The starting design is a 77-residue minibinder that lays two helices against a helical face of its target, an NmrA-like domain-containing protein from Dothideomycetes, and pairs its C-terminal segment with a target strand. All structures and changes in binding described here come from computation, not from measurement.

Target sequence: MENLVEPGLVYTITQLGKIFTACQDGVIPFVSADDIASVAFHALTDAKSHDTDIRILGPENLTYDDIAAKLSKTLGRTIEHVKQDEEGRYQELVQAGVSEYYARFITNLEVKAAGGLEEGSNDAVLKVTGRPPKSFDVFVEENKAVWPL

Starting design: SEKEERLEAFFSSMDKLLSPTGFSEKLPELKESVISVALNDDDFEKLEKALRKYIKSYQPSNPGGNFTIELSFRLKN

On the binder's third helix, Leu51 and Ile55 cover a nonpolar patch running from target Ala33 to Leu44, while binder Arg52 and Lys56 form salt bridges with target Asp34. From the first helix, binder Arg6 hydrogen-bonds to the backbone of target Ala43, Leu44, Asp46 and Ala47. In the binder's loops, Ser19 meets target Tyr101, and Phe67 lies near target Ile28 and Leu109. All mutations are in the binder, and residues below are the binder's unless marked as the target's.

## Step 1: positions 19, 44 and 60

In terms of predicted binding, p.Ser19Pro + p.Phe44Tyr + p.Pro60Trp makes the binder superior to the starting design. Trp60 extends over target Val5, Glu6 and Pro7 and hydrogen-bonds to the target Val5 backbone, where proline touched target Glu2 and Glu6. Pro19 trades a hydrogen bond for contact with target Tyr101 and Tyr102, and Tyr44 keeps the same partners. The broad indole plausibly helps, though its share is not isolated. This variant becomes the running best.

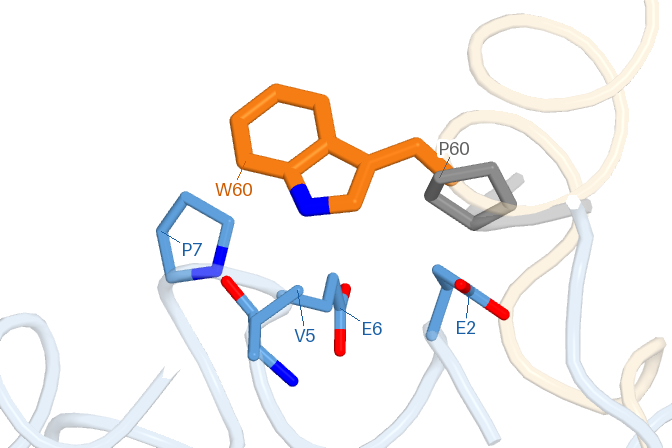
Close-up of p.Pro60Trp near target Val5, Glu6 and Pro7, with the old side chain gray, the new one orange and target residues blue. Only one of the repeated predictions is pictured each time, with dashes for its possible hydrogen bonds; the text counts only contacts that most of the models share.

## Step 2: positions 44, 67 and 71

With p.Tyr44Asn + p.Phe67Tyr + p.Leu71Met, the modeled interaction is essentially undisturbed. Asn44 loses target Thr45, and Tyr67 gives up neighbors including target Leu109 and Ala113 while reaching target Phe30. Met71 keeps the strand pairing and adds target Ala40. Gains and losses may cancel, and the running best stands.

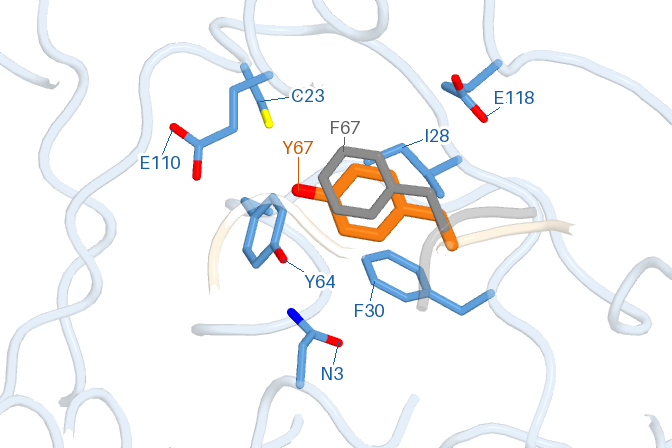
The p.Phe67Tyr site with target Ile28, Phe30 and Glu118.

## Step 3: positions 51, 52 and 67

Where p.Leu51Asp + p.Arg52Asn + p.Phe67Trp is made, predicted affinity drops steeply. No reliable pose emerges, so only the old contacts offer clues. Aspartate would bring a charge to target Ala40, Phe41 and Leu44, a nonpolar surface, and Asn52 cannot keep the salt bridge to target Asp34. The mutations are discarded.

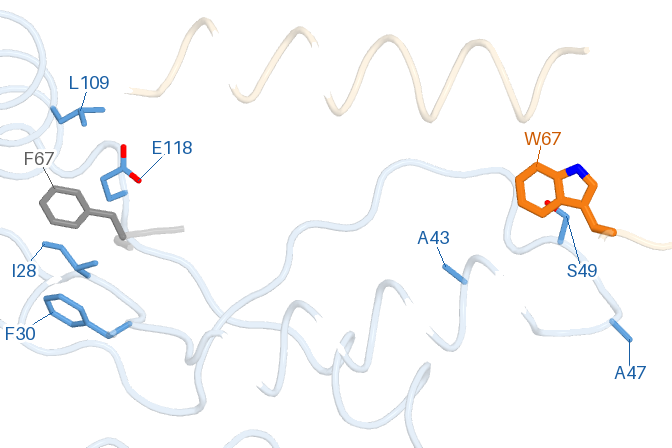
The p.Phe67Trp site, with the variant laid onto the earlier design's pose, showing target Ile28, Phe30 and Leu109.

## Step 4: positions 44, 56 and 70

The modeled complex suggests that p.Tyr44Phe + p.Lys56Phe + p.Glu70Arg greatly loosens binding versus the running best. Arg70 replaces a like-charge approach to target Asp53 with one to target Arg55. Phe56 reaches target Glu2 and Val5, where lysine only grazed target Ala33, and position 44 keeps its contacts. Repulsion may contribute, as may the lost hydrogen bond from Arg6 to target Ala47. Nothing is retained.

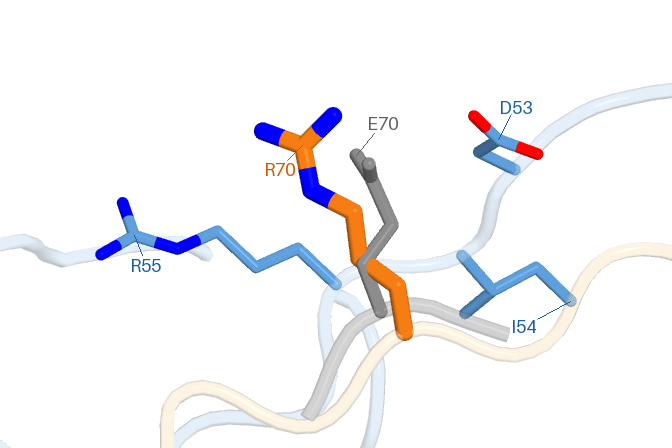
The p.Glu70Arg site beside target Asp53, Ile54 and Arg55.

## Step 5: positions 19, 60 and 67

In the event of p.Pro19Leu + p.Trp60Lys + p.Phe67Ser, affinity is expected to decrease sharply. The variant cannot be placed on the target with confidence. It removes both the indole beside target Val5 and Pro7 and the ring beside target Ile28 and Leu109, and this combined loss of nonpolar surface is a possible cause. The running best is unchanged.

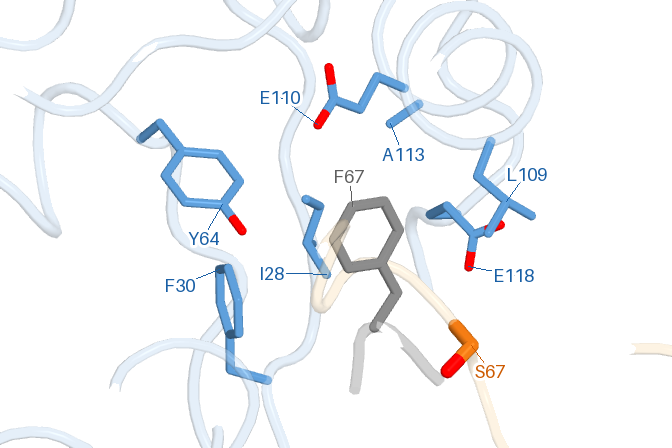
The p.Phe67Ser site among target Ile28, Leu109, Glu110 and Ala113.

## Step 6: positions 20, 44 and 59

Should the binder carry p.Pro20Phe + p.Tyr44Met + p.Gln59Tyr, its predicted affinity holds roughly steady. Phe20 adds target Tyr102, and Met44 covers target Phe41 and Thr45 as tyrosine did, suggesting that position 44 need not be aromatic. Tyr59 exchanges a hydrogen bond to the target Ala33 backbone for contact with target Ile36. The set is not adopted.

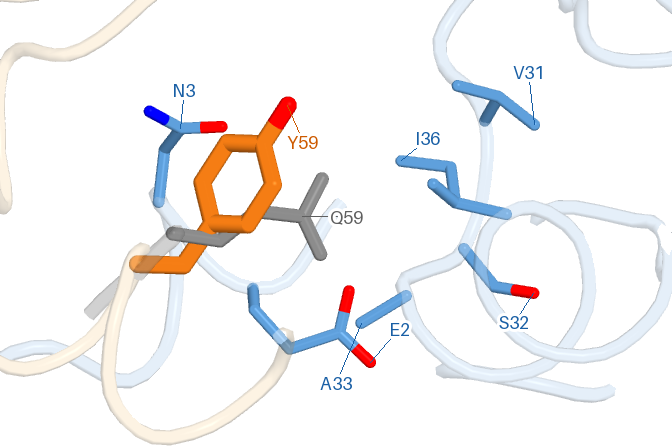
The p.Gln59Tyr site near target Ala33 and Ile36.

## Step 7: positions 48, 51 and 73

In terms of computed binding, p.Glu48Asp + p.Leu51Phe + p.Phe73Tyr makes the binder inferior to the running best. Asp48 and Phe51 keep their predecessors' partners. Tyr73 holds its backbone hydrogen bond but leaves target Ala40 and Leu44 for target His50, perhaps because a hydroxyl fits poorly in that nonpolar recess. The mutations are dropped.

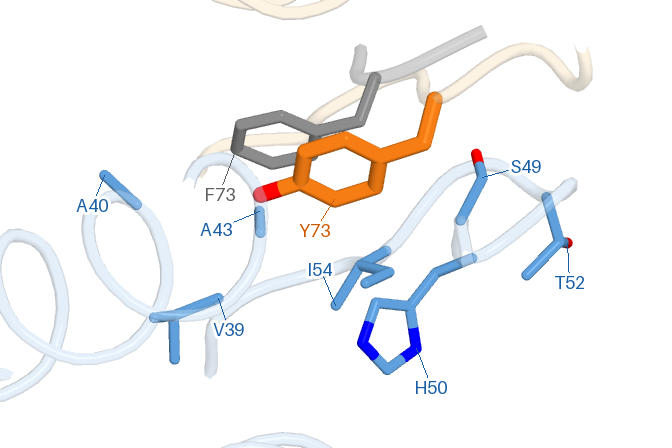
The p.Phe73Tyr site with target Ala40, Ala43, His50 and Ile54.

## Step 8: positions 7, 70 and 71

Due to p.Leu7Phe + p.Glu70Leu + p.Leu71Phe, the predicted interaction is undermined. Phe7 still meets target Leu44, while Leu70 stays against target Arg55 without a complementary charge. Phe71 adds target Ile36, but Leu51 loses target Ala40, so the larger rings may crowd the helical interface. The running best stays.

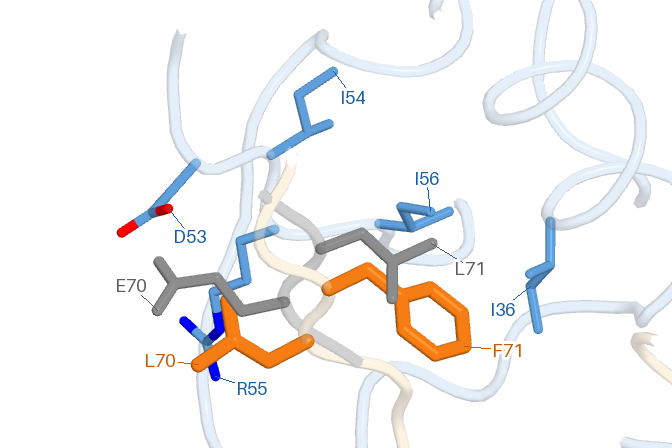
The p.Leu71Phe + p.Glu70Leu sites with target Ile36, Asp53, Arg55 and Ile56.

## Step 9: positions 51, 52 and 73

Where p.Leu51Ala + p.Arg52Ile + p.Phe73Tyr is made, computed affinity falls a long way, and the variant is set aside. No dependable pose is available. Alanine probably leaves target Phe41 and Leu44 poorly covered, and Ile52 offers no charge to target Asp34. As in step 3, the effects at positions 51 and 52 cannot be separated.

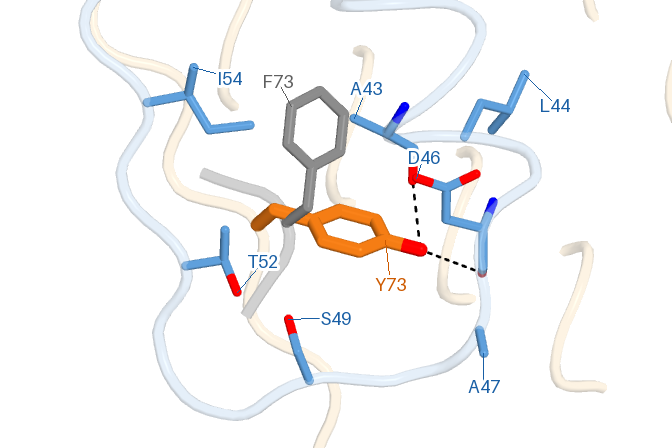
The p.Phe73Tyr site with target Ala43, Leu44, Thr52 and Ile54.

## Step 10: positions 59, 66 and 69

The modeled complex suggests that p.Gln59Met + p.Asn66Val + p.Ile69Tyr tightens binding versus the running best. Met59 gives up glutamine's hydrogen bond but spans target Glu2, Ala33 and Ile36, and a flexible nonpolar chain plausibly suits this largely aliphatic spot. Val66 leaves target Asn3 and only brushes target Leu109. Tyr69 keeps target Ile36 and the backbone pairing with target Ile56. The three mutations share the credit and enter the running best.

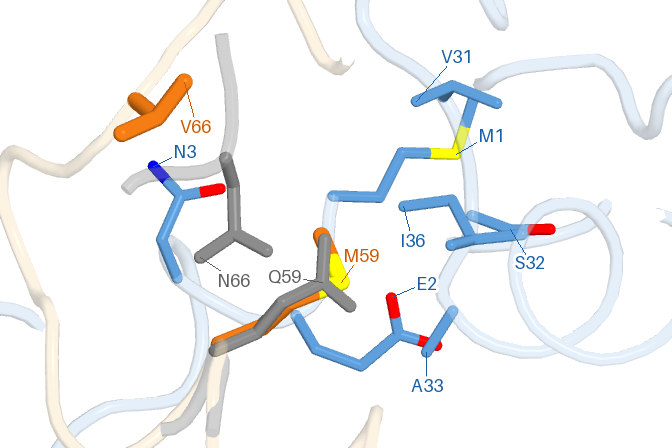
The p.Gln59Met + p.Asn66Val sites with target Glu2, Asn3, Ala33 and Ile36.

## Step 11: positions 56, 63 and 65

In the event of p.Lys56Met + p.Pro63Gly + p.Gly65Asn, affinity is predicted to decrease. Met56 forfeits the salt bridge to target Asp34, and Gly63 loses target Glu6. Asn65 gains target Phe105 and Ile106, apparently too little to offset the lost charge pair and a possibly more mobile loop. None is carried forward.

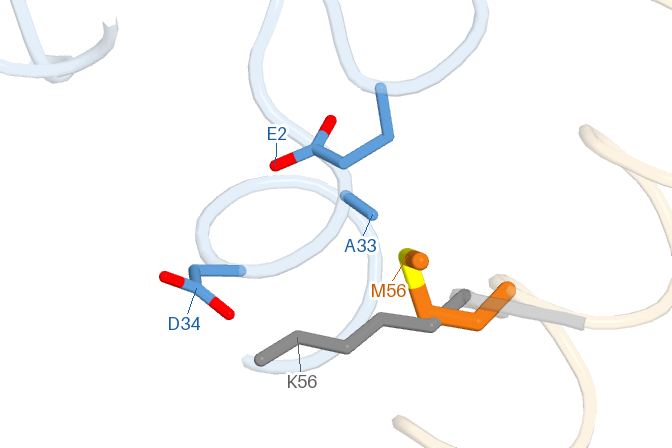
The p.Lys56Met site with target Glu2, Ala33 and Asp34.

## Step 12: positions 68, 70 and 72

Should the binder carry p.Thr68Ala + p.Glu70Lys + p.Ser72Ala, its computed affinity falls. Lys70 turns the like-charge approach to target Asp53 into a salt bridge. However, the hydrogen bonds from Thr68 to target Glu118 and from Ser72 to target Asp53 disappear, which may outweigh that gain. The running best is kept.

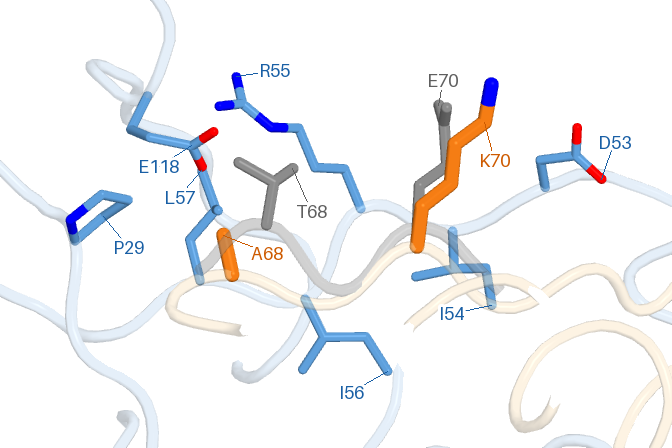
The p.Glu70Lys + p.Thr68Ala sites with target Asp53, Arg55 and Glu118.

## Step 13: positions 2, 6 and 73

For predicted binding, p.Glu2Ser + p.Arg6His + p.Phe73Pro leaves the binder far inferior to the running best. His6 touches target Leu44 but seems too short for arginine's hydrogen bonds at the end of the target helix. Pro73 vacates the nonpolar recess and, lacking an amide hydrogen, no longer pairs with target Thr52. Arg74 also loses its salt bridge to target Asp53, whereas Glu2 had little contact to lose. The set is rejected.

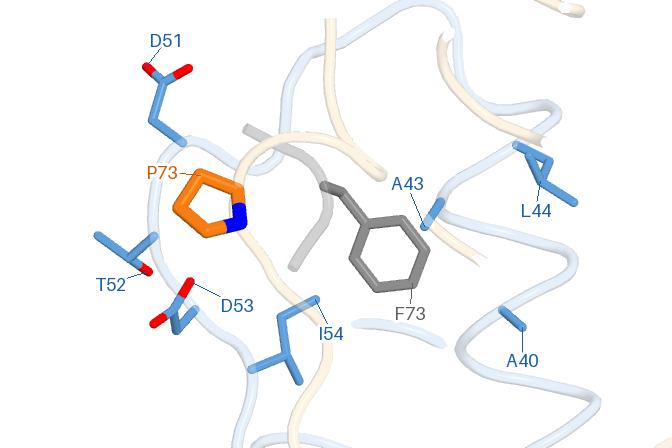
The p.Phe73Pro site with target Ala40, Ala43, Thr52 and Ile54.

## Step 14: positions 23, 59 and 71

Due to p.Phe23Tyr + p.Met59Leu + p.Leu71Phe, the modeled interaction is weakened. Branched Leu59 retains target Ala33 but misses target Glu2 and Ile36, suggesting that methionine's reach is useful. Phe71 again adds target Ile36 while another residue loses ground, this time Phe73 at target Leu44. Position 23 is marginal in either form. The running best is unaltered.

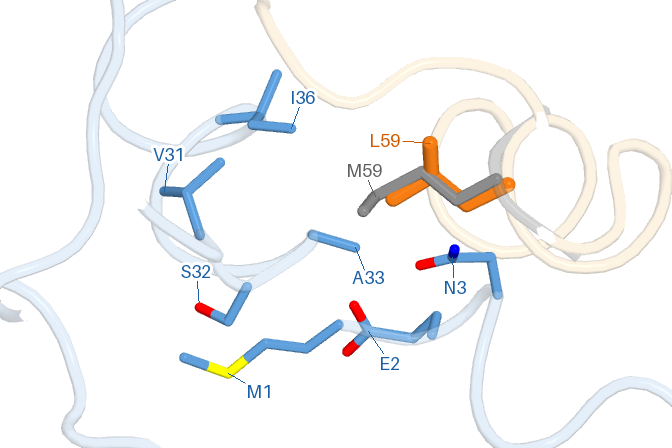
The p.Met59Leu site with target Glu2, Ala33 and Ile36.

## Step 15: positions 44, 51 and 55

Where p.Tyr44Trp + p.Leu51Ile + p.Ile55Asn is made, expected affinity plunges. Polar Asn55 scarcely reaches target Ala33, Ile36 and Ala37, which isoleucine covered, and Ile51 shifts from target Leu44 to target Ala37. Trp44 keeps the same partners, so poorer nonpolar packing along the middle of the helix is the likelier cause. The variant is not kept.

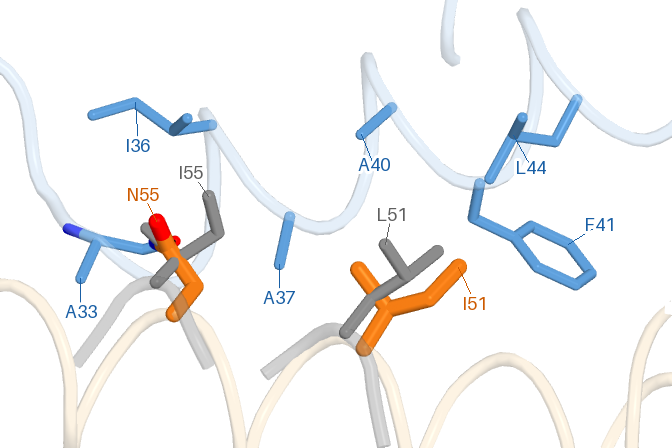
The p.Leu51Ile + p.Ile55Asn sites facing target Ala33, Ile36, Ala37, Phe41 and Leu44.

## Step 16: positions 10, 19 and 72

Modeling suggests that p.Phe10Tyr + p.Pro19Ala + p.Ser72Pro loosens binding severely. Tyr10 still rests on target Ala40, but Ala19 all but abandons target Tyr101, Tyr102 and Phe105. Pro72 loses the hydrogen bond to target Asp53, and its constrained backbone may distort the strand. The running best remains in place.

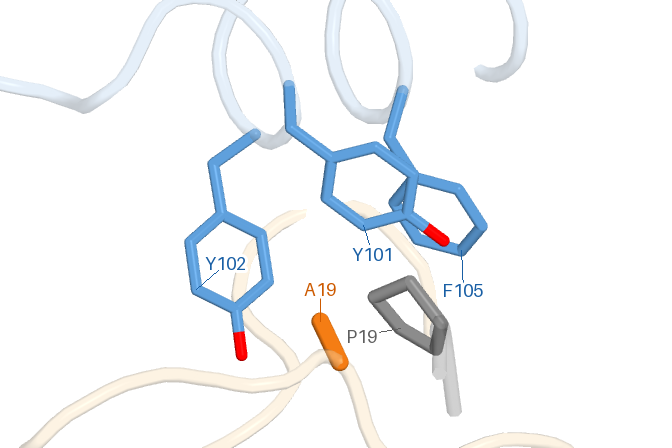
The p.Pro19Ala site with target Tyr101, Tyr102 and Phe105.

## Step 17: positions 22, 64 and 67

In the event of p.Gly22Ala + p.Gly64Ala + p.Phe67Leu, affinity is expected to stay about level. Leu67 keeps none of the ring's steady contacts, but Ala64 gains a backbone hydrogen bond to target Tyr64, and Val66 takes over target Leu109 and Ala113. Ala22 swaps a hydrogen bond for packing at target Tyr102. The loop can apparently compensate for losing Phe67, though the variant is not adopted.

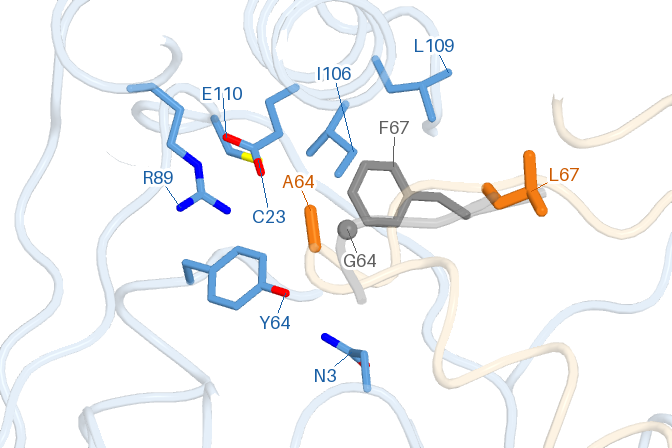
The p.Phe67Leu + p.Gly64Ala sites with target Tyr64, Leu109 and Glu110.

## Step 18: positions 63, 67 and 74

Should the binder carry p.Pro63Gly + p.Phe67Val + p.Arg74Lys, its predicted affinity falls heavily. Gly63 loses target Glu6, Val67 meets target Tyr102 instead of the site around target Leu109, and Lys74 lacks the salt bridge to target Asp53. The pose shifts and Arg6 loses some of its hydrogen bonds, possibly because several supports weaken together. These mutations are discarded.

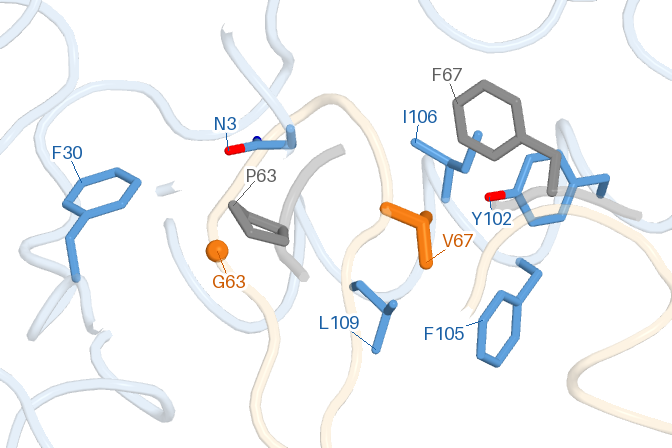
The p.Phe67Val + p.Pro63Gly sites, with the old binder laid onto the new pose, showing target Asn3, Tyr102 and Leu109.

## The resulting design

The overall best is the step 10 design, carrying p.Ser19Pro + p.Phe44Tyr + p.Gln59Met + p.Pro60Trp + p.Asn66Val + p.Ile69Tyr. It is predicted to bind far better than the start, with a confidently modeled interface.

Final design: SEKEERLEAFFSSMDKLLPPTGFSEKLPELKESVISVALNDDDYEKLEKALRKYIKSYMWSNPGGVFTYELSFRLKN

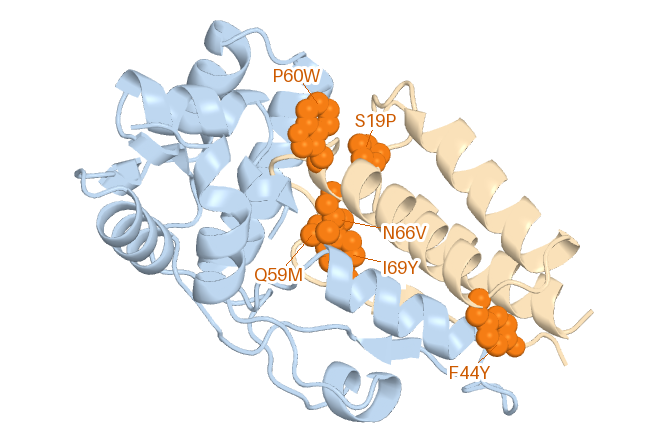
The whole final complex, with the target pale blue, the binder pale orange and side chains that differ from the start as orange spheres.

## What the predictions favor

Because mutations always come in groups, preferences at single positions are inferences. The predictions favor closely fitted nonpolar side chains against the target helix from Ala33 to Leu44, namely binder Leu51, Ile55 and Phe73, extended by a long, flexible Met59. Around this core they favor the broad ring of Trp60 against the target's N-terminus, Pro19 against target Tyr101, Tyr102 and Phe105, Arg6 as a long hydrogen-bond donor to the target backbone, and positive charges at positions 52 and 56 near target Asp34.

Along the target strand, they favor intact backbone pairing, small hydrogen-bonding side chains at positions 68 and 72, and Arg74 beside target Asp53. No variant replacing Glu70 improves predicted binding, despite its like-charged neighbor. Position 44 tolerates varied side chains, and position 67 accepts tyrosine or leucine in the combinations tried. The predictions argue against polar, undersized or reshaped residues in the core, phenylalanine at position 71, glycine at position 63, and proline at position 72 or 73.